The binder covers a largely hydrophobic face of β-strands, bordered by loops and charged side chains, on a DUF503 domain-containing protein from Desulfonatronospira. It is an 85-residue minibinder that meets this surface mainly through its first two helices.

Target sequence: MMVGTLYINIRLHGITSLKAKRKISSSLKQKLKNKFNLAVAEIGSENSLDHLEIAMVTLANDKLRVEEILNKALQMVEAMSTDDLQEVKIEVF

Starting binder: MNAYEIAIIFYEKMLKRNPDSKRLMHEAKIALKIVEEQAKDENKHLSKLAKKHRKKLKKIKGLSSKEQIKELKKILKILKKEEKK

Structure prediction before any mutation:
């Protein structure tokens, strides 16, 4: 069993309240959990209106499968957040 | 397997890898934050334990590398014991 992580930092534009940020964060996390076998949480910048930091963890039989899951999850985030990804980091262990 | 179980496996594998102090603290934070969030509705006591021990990480960061690993192993035992209930 291999473990993989995907860390992302999303720059948010035009967010004026933490309620609006929570709606974006909750929607993203729910879509990721619904589509993929992964665990996801917001891991930083919780009080920021300008950044959303999320980490995901997945488990699969081999490195290629872990990478496939995480790359597909990243593609989903990119489709939802296009030009705003400031930092993306994938690791497999 | 549910999401917080994945995070506990990640935490356990991280300890076996024995990464340097900076990475050890970073990965512990990720794992504990995920357990806290993902266990919230399914195992509230586990979620509260993960939150409690995540807040200790600032103090644990100030310890030697050997002491950091010992403290993180204690946290793992606590989480796994609660998970089995």
């Amino acid at each position: 069993m291999m473990v993989g992580t995907l860390y992302i930092n999303i720059r948010l534009h035009g967010i004026t309240s933490l309620k609006a940020k929570r709606k974006i964060s909750s929607s993203l996390k729910q879509k990721l959990k619904n589509k993929f076998n992964l665990a996801v949480a917001e891991i930083g910048s919780e009080n920021s209106l300008d950044h959303l930091e999320i980490a995901m963890v997945t488990l699969a039989n081999d490195k290629l499968r872990v990478e496939e899951i995480l790359n597909k999850a990243l593609q989903m985030v990119e489709a939802m957040s296009t030009d705003d990804l400031q930092e993306v980091k994938i690791e497999v262990f | 397997m549910n999401a917080y179980e994945i995070a506990i496996i990640f935490y356990e594998k991280m300890l076996k890898r024995n990464p340097d102090s900076k990475r050890l603290m970073h990965e512990a934070k990720i794992a504990l934050k995920i357990v806290e969030e993902q266990a919230k509705d399914e195992n509230k006591h586990l979620s509260k334990l993960a939150k409690k021990h995540r807040k200790k990480l600032k103090k644990i960061k100030g310890l030697s590398s050997k002491e950091q690993i010992k403290e993180l192993k204690k946290i793992l035992k606590i989480l796994k014991k609660e998970e089995k209930k």

All structures and effects described here come from computation, not from experiment. Each round alters the working design, meaning the best binder so far.

## Round 1: Lys13→Leu

In the binder's first helix, Lys13 touches target Val3 and hydrogen-bonds to the backbone of target Met1. Is a leucine variant predicted to out-bind the starting design?

No, it falls far short. Leucine still touches Val3, but its side chain cannot form the hydrogen bond. That loss probably matters, though contacts also shift elsewhere.

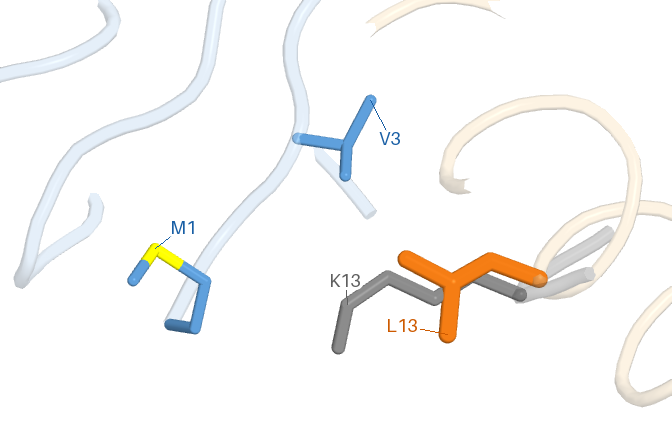
Lys13→Leu, with the old side chain gray, the new one orange, and target Met1 and Val3 blue. Dashes in these pictures mark polar contacts in a single prediction; the text goes by what most predictions agree on, which may be fewer bonds.

## Round 2: Arg23→Phe

Arg23, in the binder's second helix, forms a salt bridge with target Glu91 but lies near the like-charged target Lys89. Is phenylalanine a predicted gain, loss or wash?

A large loss. The ring finds no steady partner, suggesting that the salt bridge is worth more than relief from the nearby positive charge.

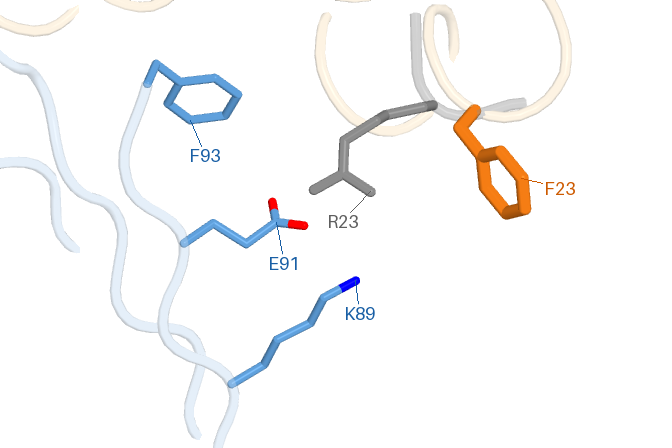
Arg23→Phe beside target Lys89, Glu91 and Phe93.

## Round 3: Met1→Val

The binder's Met1 sits in a loop against target Leu59. Would valine be preferred for engaging the target?

No, predicted binding is about equal. Valine makes no steady contact, so this terminal interaction seems dispensable.

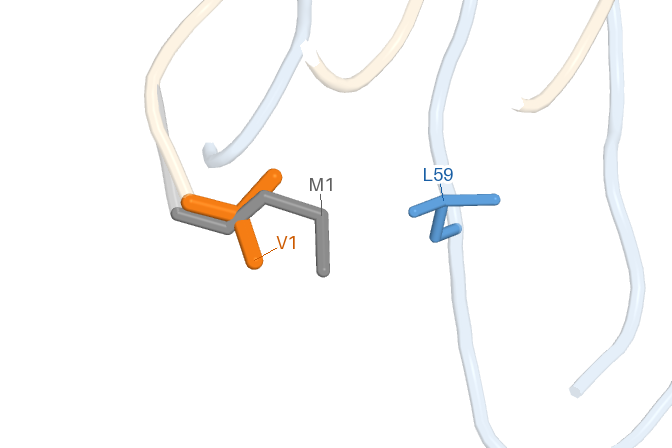
Met1→Val near target Leu59.

## Round 4: Glu37→Gln

From the second helix, binder Glu37 pairs with the target's Lys29, touches its Ala41 and hydrogen-bonds to its Glu42 backbone. Can a glutamine variant beat the working design?

No, its computed binding is far weaker. Glutamine preserves the Ala41 contact and the hydrogen bond but loses the salt bridge. Since the two side chains are similar in shape, charge is the likely difference.

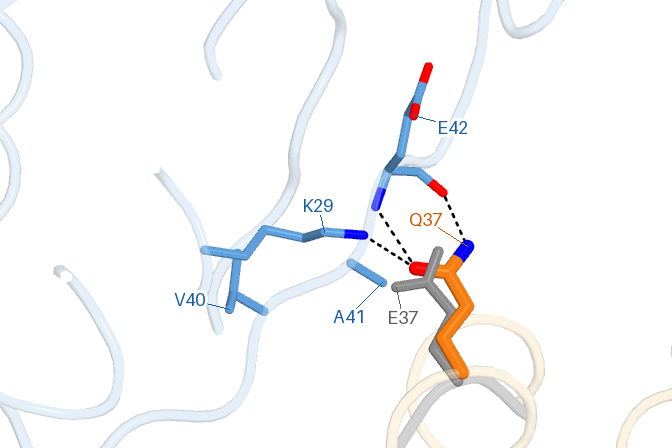
Glu37→Gln with target Lys29, Ala41 and Glu42.

## Round 5: Ile6→Ser

Binder Ile6, in the first helix, rests on target strand residues Val57 and Thr58. Does serine bring a gain, a loss or a wash?

A large predicted loss. Serine touches only target Leu59, and binder Glu37 loses its hydrogen bond to the target backbone. A small polar group probably covers this hydrophobic patch poorly.

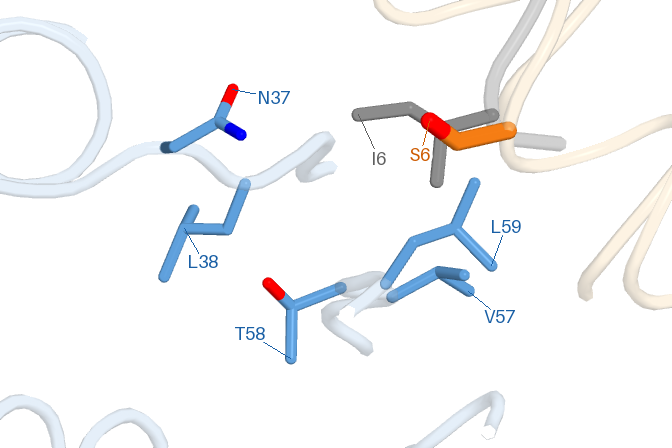
Ile6→Ser with target Val57, Thr58 and Leu59.

## Round 6: Glu27→Met

Glu27, on the binder's second helix, lies near another negative charge, target Glu91. Would uncharged methionine be preferred?

No, the working design is predicted to bind better. Methionine removes the like-charge pairing and reaches target Phe93. Both look helpful, so the contacts do not explain the result.

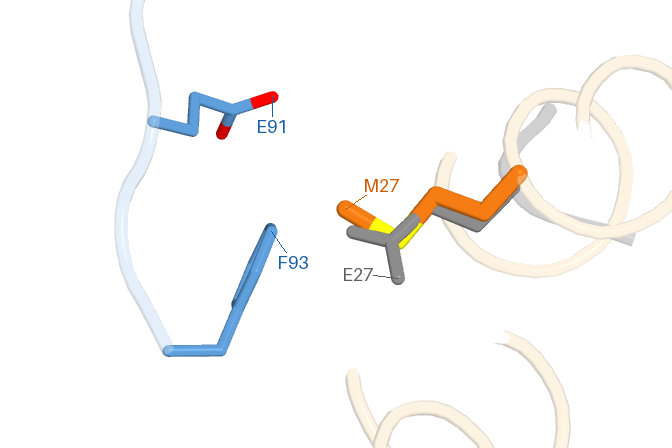
Glu27→Met near target Glu91 and Phe93.

## Round 7: Ile6→Trp

Tryptophan replaces binder Ile6 over target Val57 and Thr58. Can this variant out-bind the working design?

No, it is predicted to fall far short. The ring meets target Asn37, Leu38 and Leu59 instead, while binder Met1 loses target Leu59 and binder Ile34 loses target Ala39. Tryptophan may be too bulky to settle where isoleucine sits.

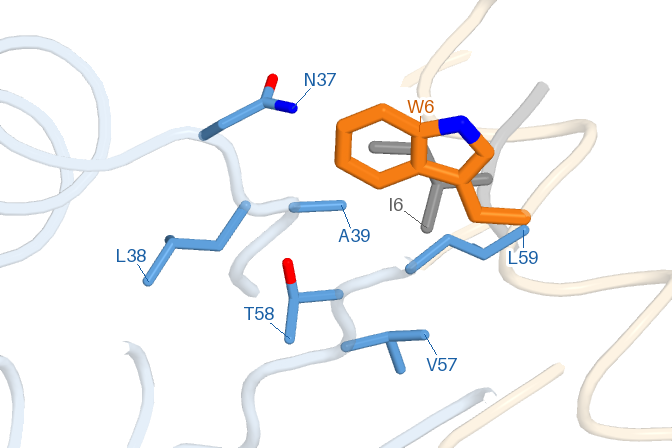
Ile6→Trp among target Asn37, Leu38, Val57, Thr58 and Leu59.

## Round 8: Gln38→Asn

Binder Gln38, in the second helix, lies against target Lys33 and hydrogen-bonds to both that lysine and the target's Val40 backbone. Shorten it to asparagine: gain, loss or wash?

A predicted gain, and the change enters the working design. Asparagine keeps both hydrogen bonds and now leans on target Ala39. The shorter amide may fit more snugly against the strand, although binder Ile34 and Glu37 give up some contact.

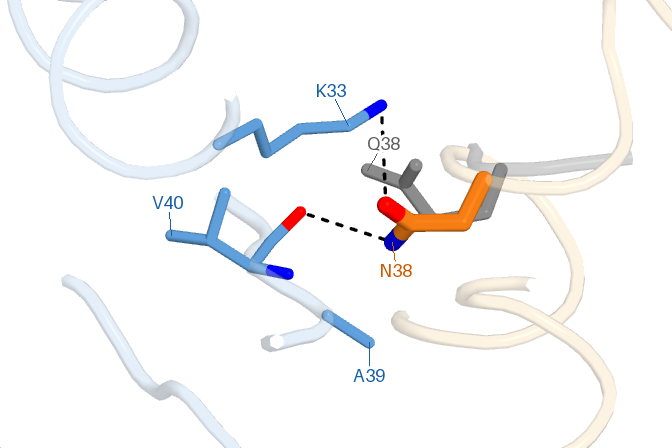
Gln38→Asn beside target Lys33, Ala39 and Val40.

## Round 9: Asn38→His

The binder's new Asn38 touches target Ala39 and hydrogen-bonds to target Lys33 and the Val40 backbone. Would histidine be favored here?

No, asparagine gives much better modelled binding. Histidine retains the hydrogen bonds but lies against Lys33 instead of Ala39, as glutamine does. Its larger ring may suit the space poorly.

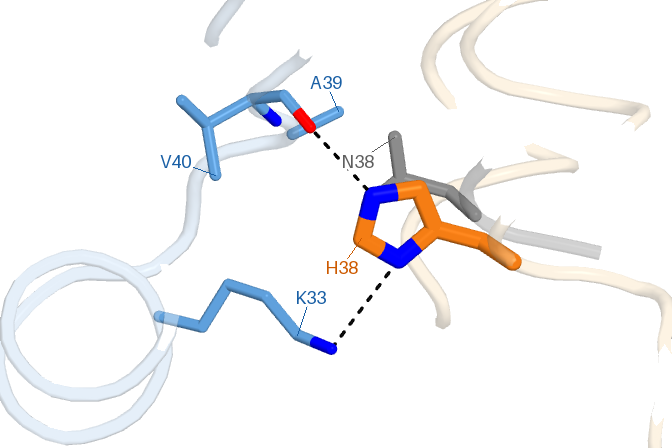
Asn38→His beside target Lys33, Ala39 and Val40.

## Round 10: Ile9→Thr

Ile9, on the binder's first helix, contacts target Leu59. Can a threonine variant outdo the working design?

No, the prediction is a tie. Threonine also reaches Leu59, so a smaller, more polar branched side chain appears sufficient.

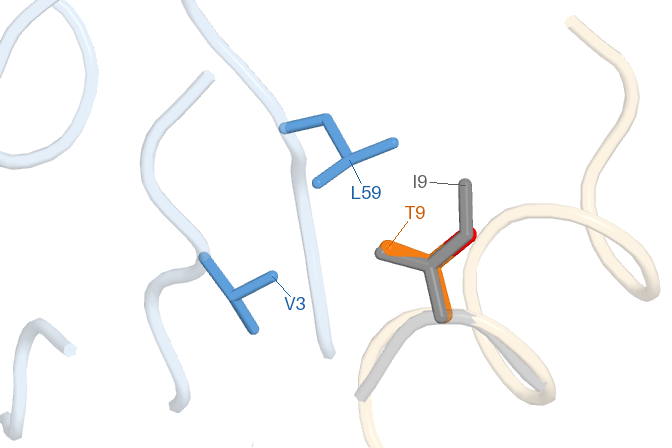
Ile9→Thr near target Val3 and Leu59.

## Round 11: Met14→Phe

Binder Met14, in the same helix, only grazes target Phe93. Does phenylalanine help, hurt or make no difference?

It makes little predicted difference. The new ring also just brushes Phe93, apparently too lightly to benefit from aromatic packing.

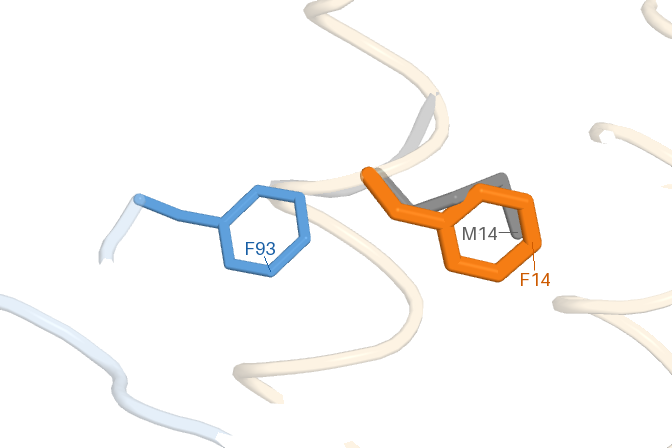
Met14→Phe near target Phe93.

## Round 12: Ile6→Phe

In the working design, binder Ile6 now touches target Asn37, Val57, Thr58 and Leu59. Would phenylalanine be preferred?

Yes, it is predicted to bind better and is carried forward. The ring keeps those partners and adds target Leu38. Binder Ala3, Ile9 and Ile34 also gain contacts, though binder Phe10 loses target Val57 and binder Asn38 loses its bond to target Lys33. Phenylalanine plausibly fills a space that serine leaves open and tryptophan overfills.

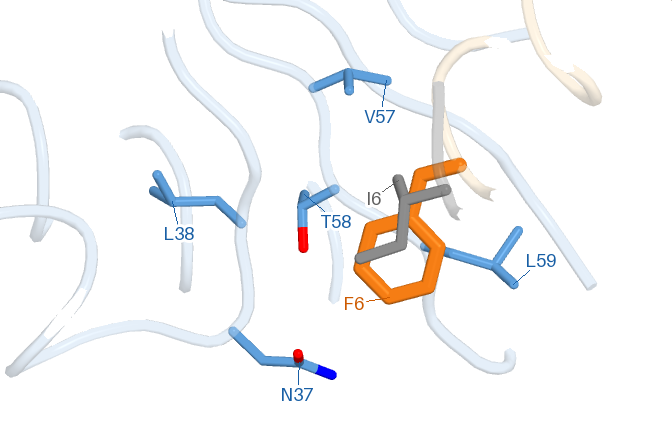
Ile6→Phe among target Asn37, Leu38, Val57, Thr58 and Leu59.

## Round 13: Asn38→His

With Phe6 in place, binder Asn38 touches target Ala39 and bonds to the target's Val40 backbone. Can histidine out-bind it in this setting?

No, it again falls far short in the prediction. Histidine keeps both interactions and adds target Lys33, but binder Phe6 loses target Val57 and Thr58. Accommodating the larger side chain may shift how the binder sits.

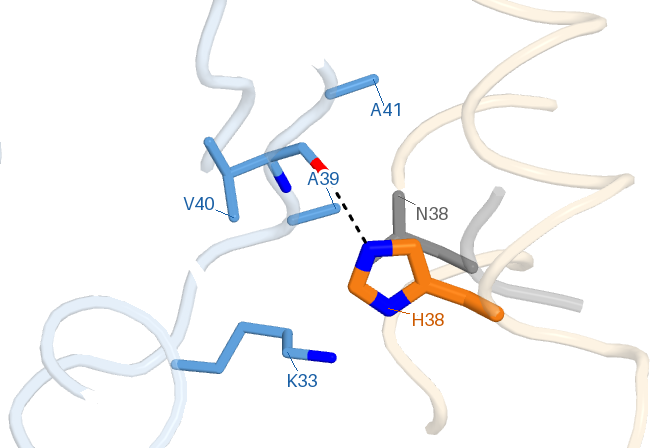
Asn38→His with target Lys33, Ala39, Val40 and Ala41.

## Round 14: Arg17→Lys

Arg17, in the binder's first helix, lies against target Phe93. Is lysine a gain, a loss or a wash?

A computed wash. Lysine keeps the contact, probably because either long side chain can lie along the ring.

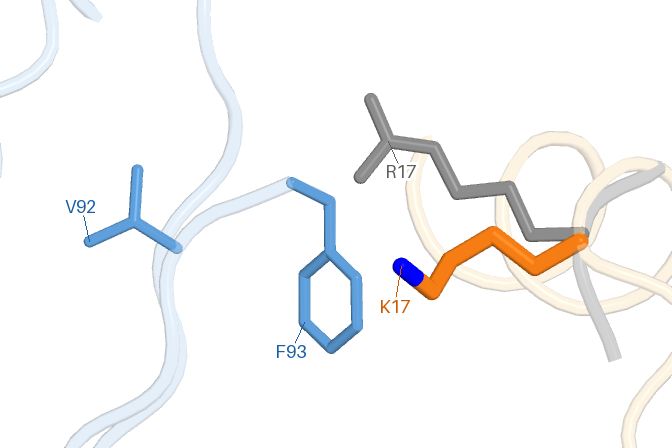
Arg17→Lys near target Val92 and Phe93.

## Round 15: Glu37→Arg

Binder Glu37 forms its salt bridge with target Lys29 and touches target Ala41. Would reversing the charge with arginine be preferred?

No, the working design is expected to bind better. Arginine retains Ala41 but cannot pair with lysine. As with glutamine, the missing salt bridge is the likely cost.

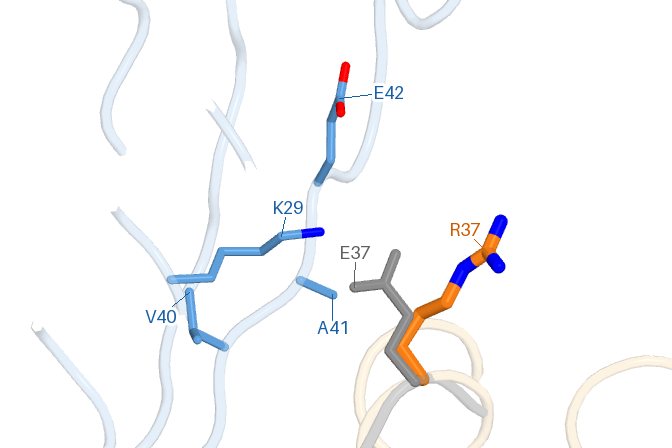
Glu37→Arg with target Lys29, Ala41 and Glu42.

## Round 16: Lys33→Ala

The binder's own Lys33, in the second helix, rests against target Glu42 and Ile43. Can an alanine variant bind more tightly?

No, it ties in the prediction. Alanine keeps only Ile43, while other contacts come and go across the interface. The long side chain seems to add little overall.

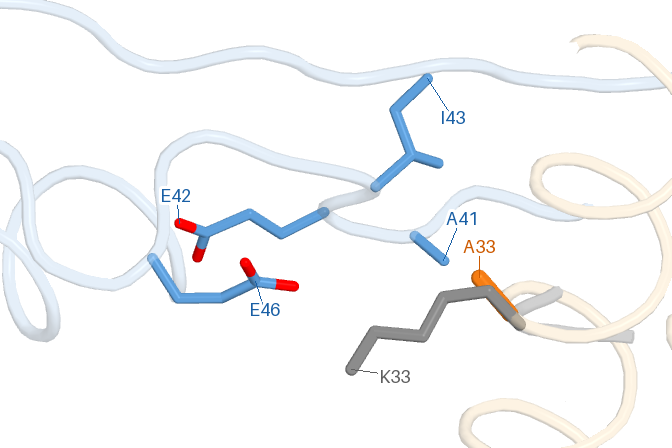
Lys33→Ala beside target Glu42, Ile43 and Glu46.

## Round 17: Glu83→Val

Glu83, in the binder's fourth helix, has no lasting contact with the target. Swap in valine: gain, loss or wash?

A predicted wash. Valine finds no partner either, presumably because the position lies away from the interface.

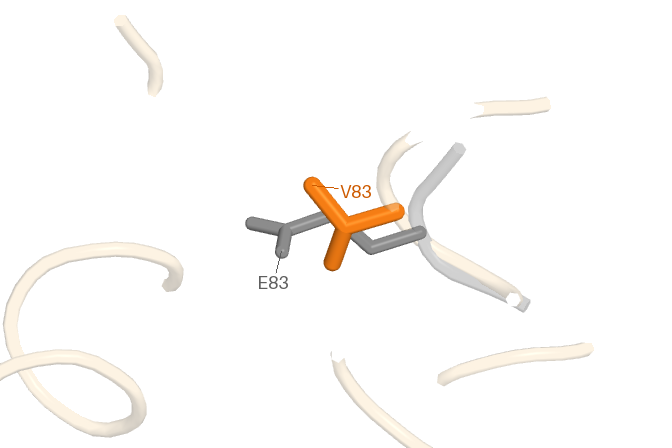
Glu83→Val, with no target residue close enough to draw.

## Round 18: Ala3→Val

Binder Ala3, early in the first helix, touches target Leu38 and Ala39. Would valine engage the target better?

No, neither is predicted to have the edge. Valine keeps both partners and adds target Asn37, an extra contact that seems worth little.

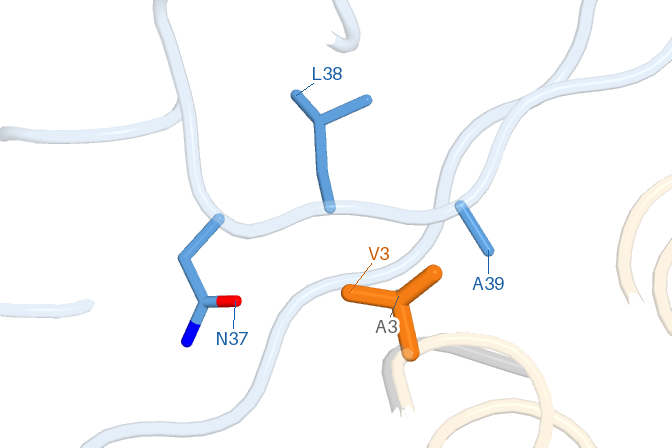
Ala3→Val beside target Asn37, Leu38 and Ala39.

## Round 19: Phe10→Tyr

Binder Phe10 reaches from the first helix to target Val3, Thr5 and Phe93. Can a tyrosine variant out-bind the working design?

No, modelled binding is about the same. Tyrosine meets the same residues, suggesting that the ring does the work and the hydroxyl is simply tolerated.

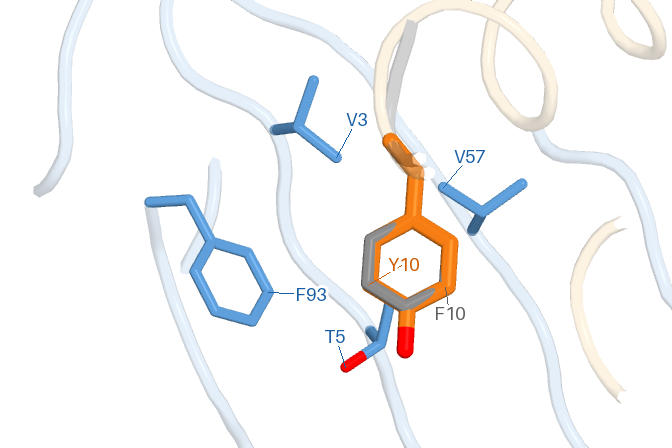
Phe10→Tyr among target Val3, Thr5 and Phe93.

## The resulting design

The best design carries Ile6→Phe and Gln38→Asn. Its interface is modelled with confidence, and it is predicted to bind better than the start.

Final sequence: MNAYEFAIIFYEKMLKRNPDSKRLMHEAKIALKIVEENAKDENKHLSKLAKKHRKKLKKIKGLSSKEQIKELKKILKILKKEEKK

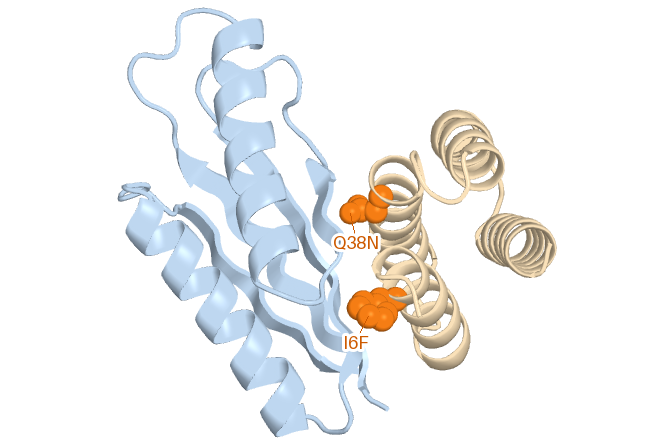
The final complex, with the target pale blue, the binder pale orange and the changed side chains as orange spheres.

## What this target wants

The predictions favor hydrophobic cover of the strands, with closely sized side chains at two binder positions. Position 6 does best with phenylalanine over target Val57, Thr58 and Leu59, while serine and tryptophan fare badly. Position 38 does best with asparagine, a short amide bonded to the target's Val40 backbone, and histidine is strongly disfavored.

They also favor keeping the binder's charged partners: Glu37 for target Lys29 and Arg23 for target Glu91. Avoid breaking these salt bridges, or trading binder Lys13 for leucine or Glu27 for methionine.

Binder position 10 accepts either phenylalanine or tyrosine, and binder Ile34, though never varied, makes broad hydrophobic contact. Positions 1, 3, 9, 14, 17, 33 and 83 tolerate the changes tried, with no predicted benefit.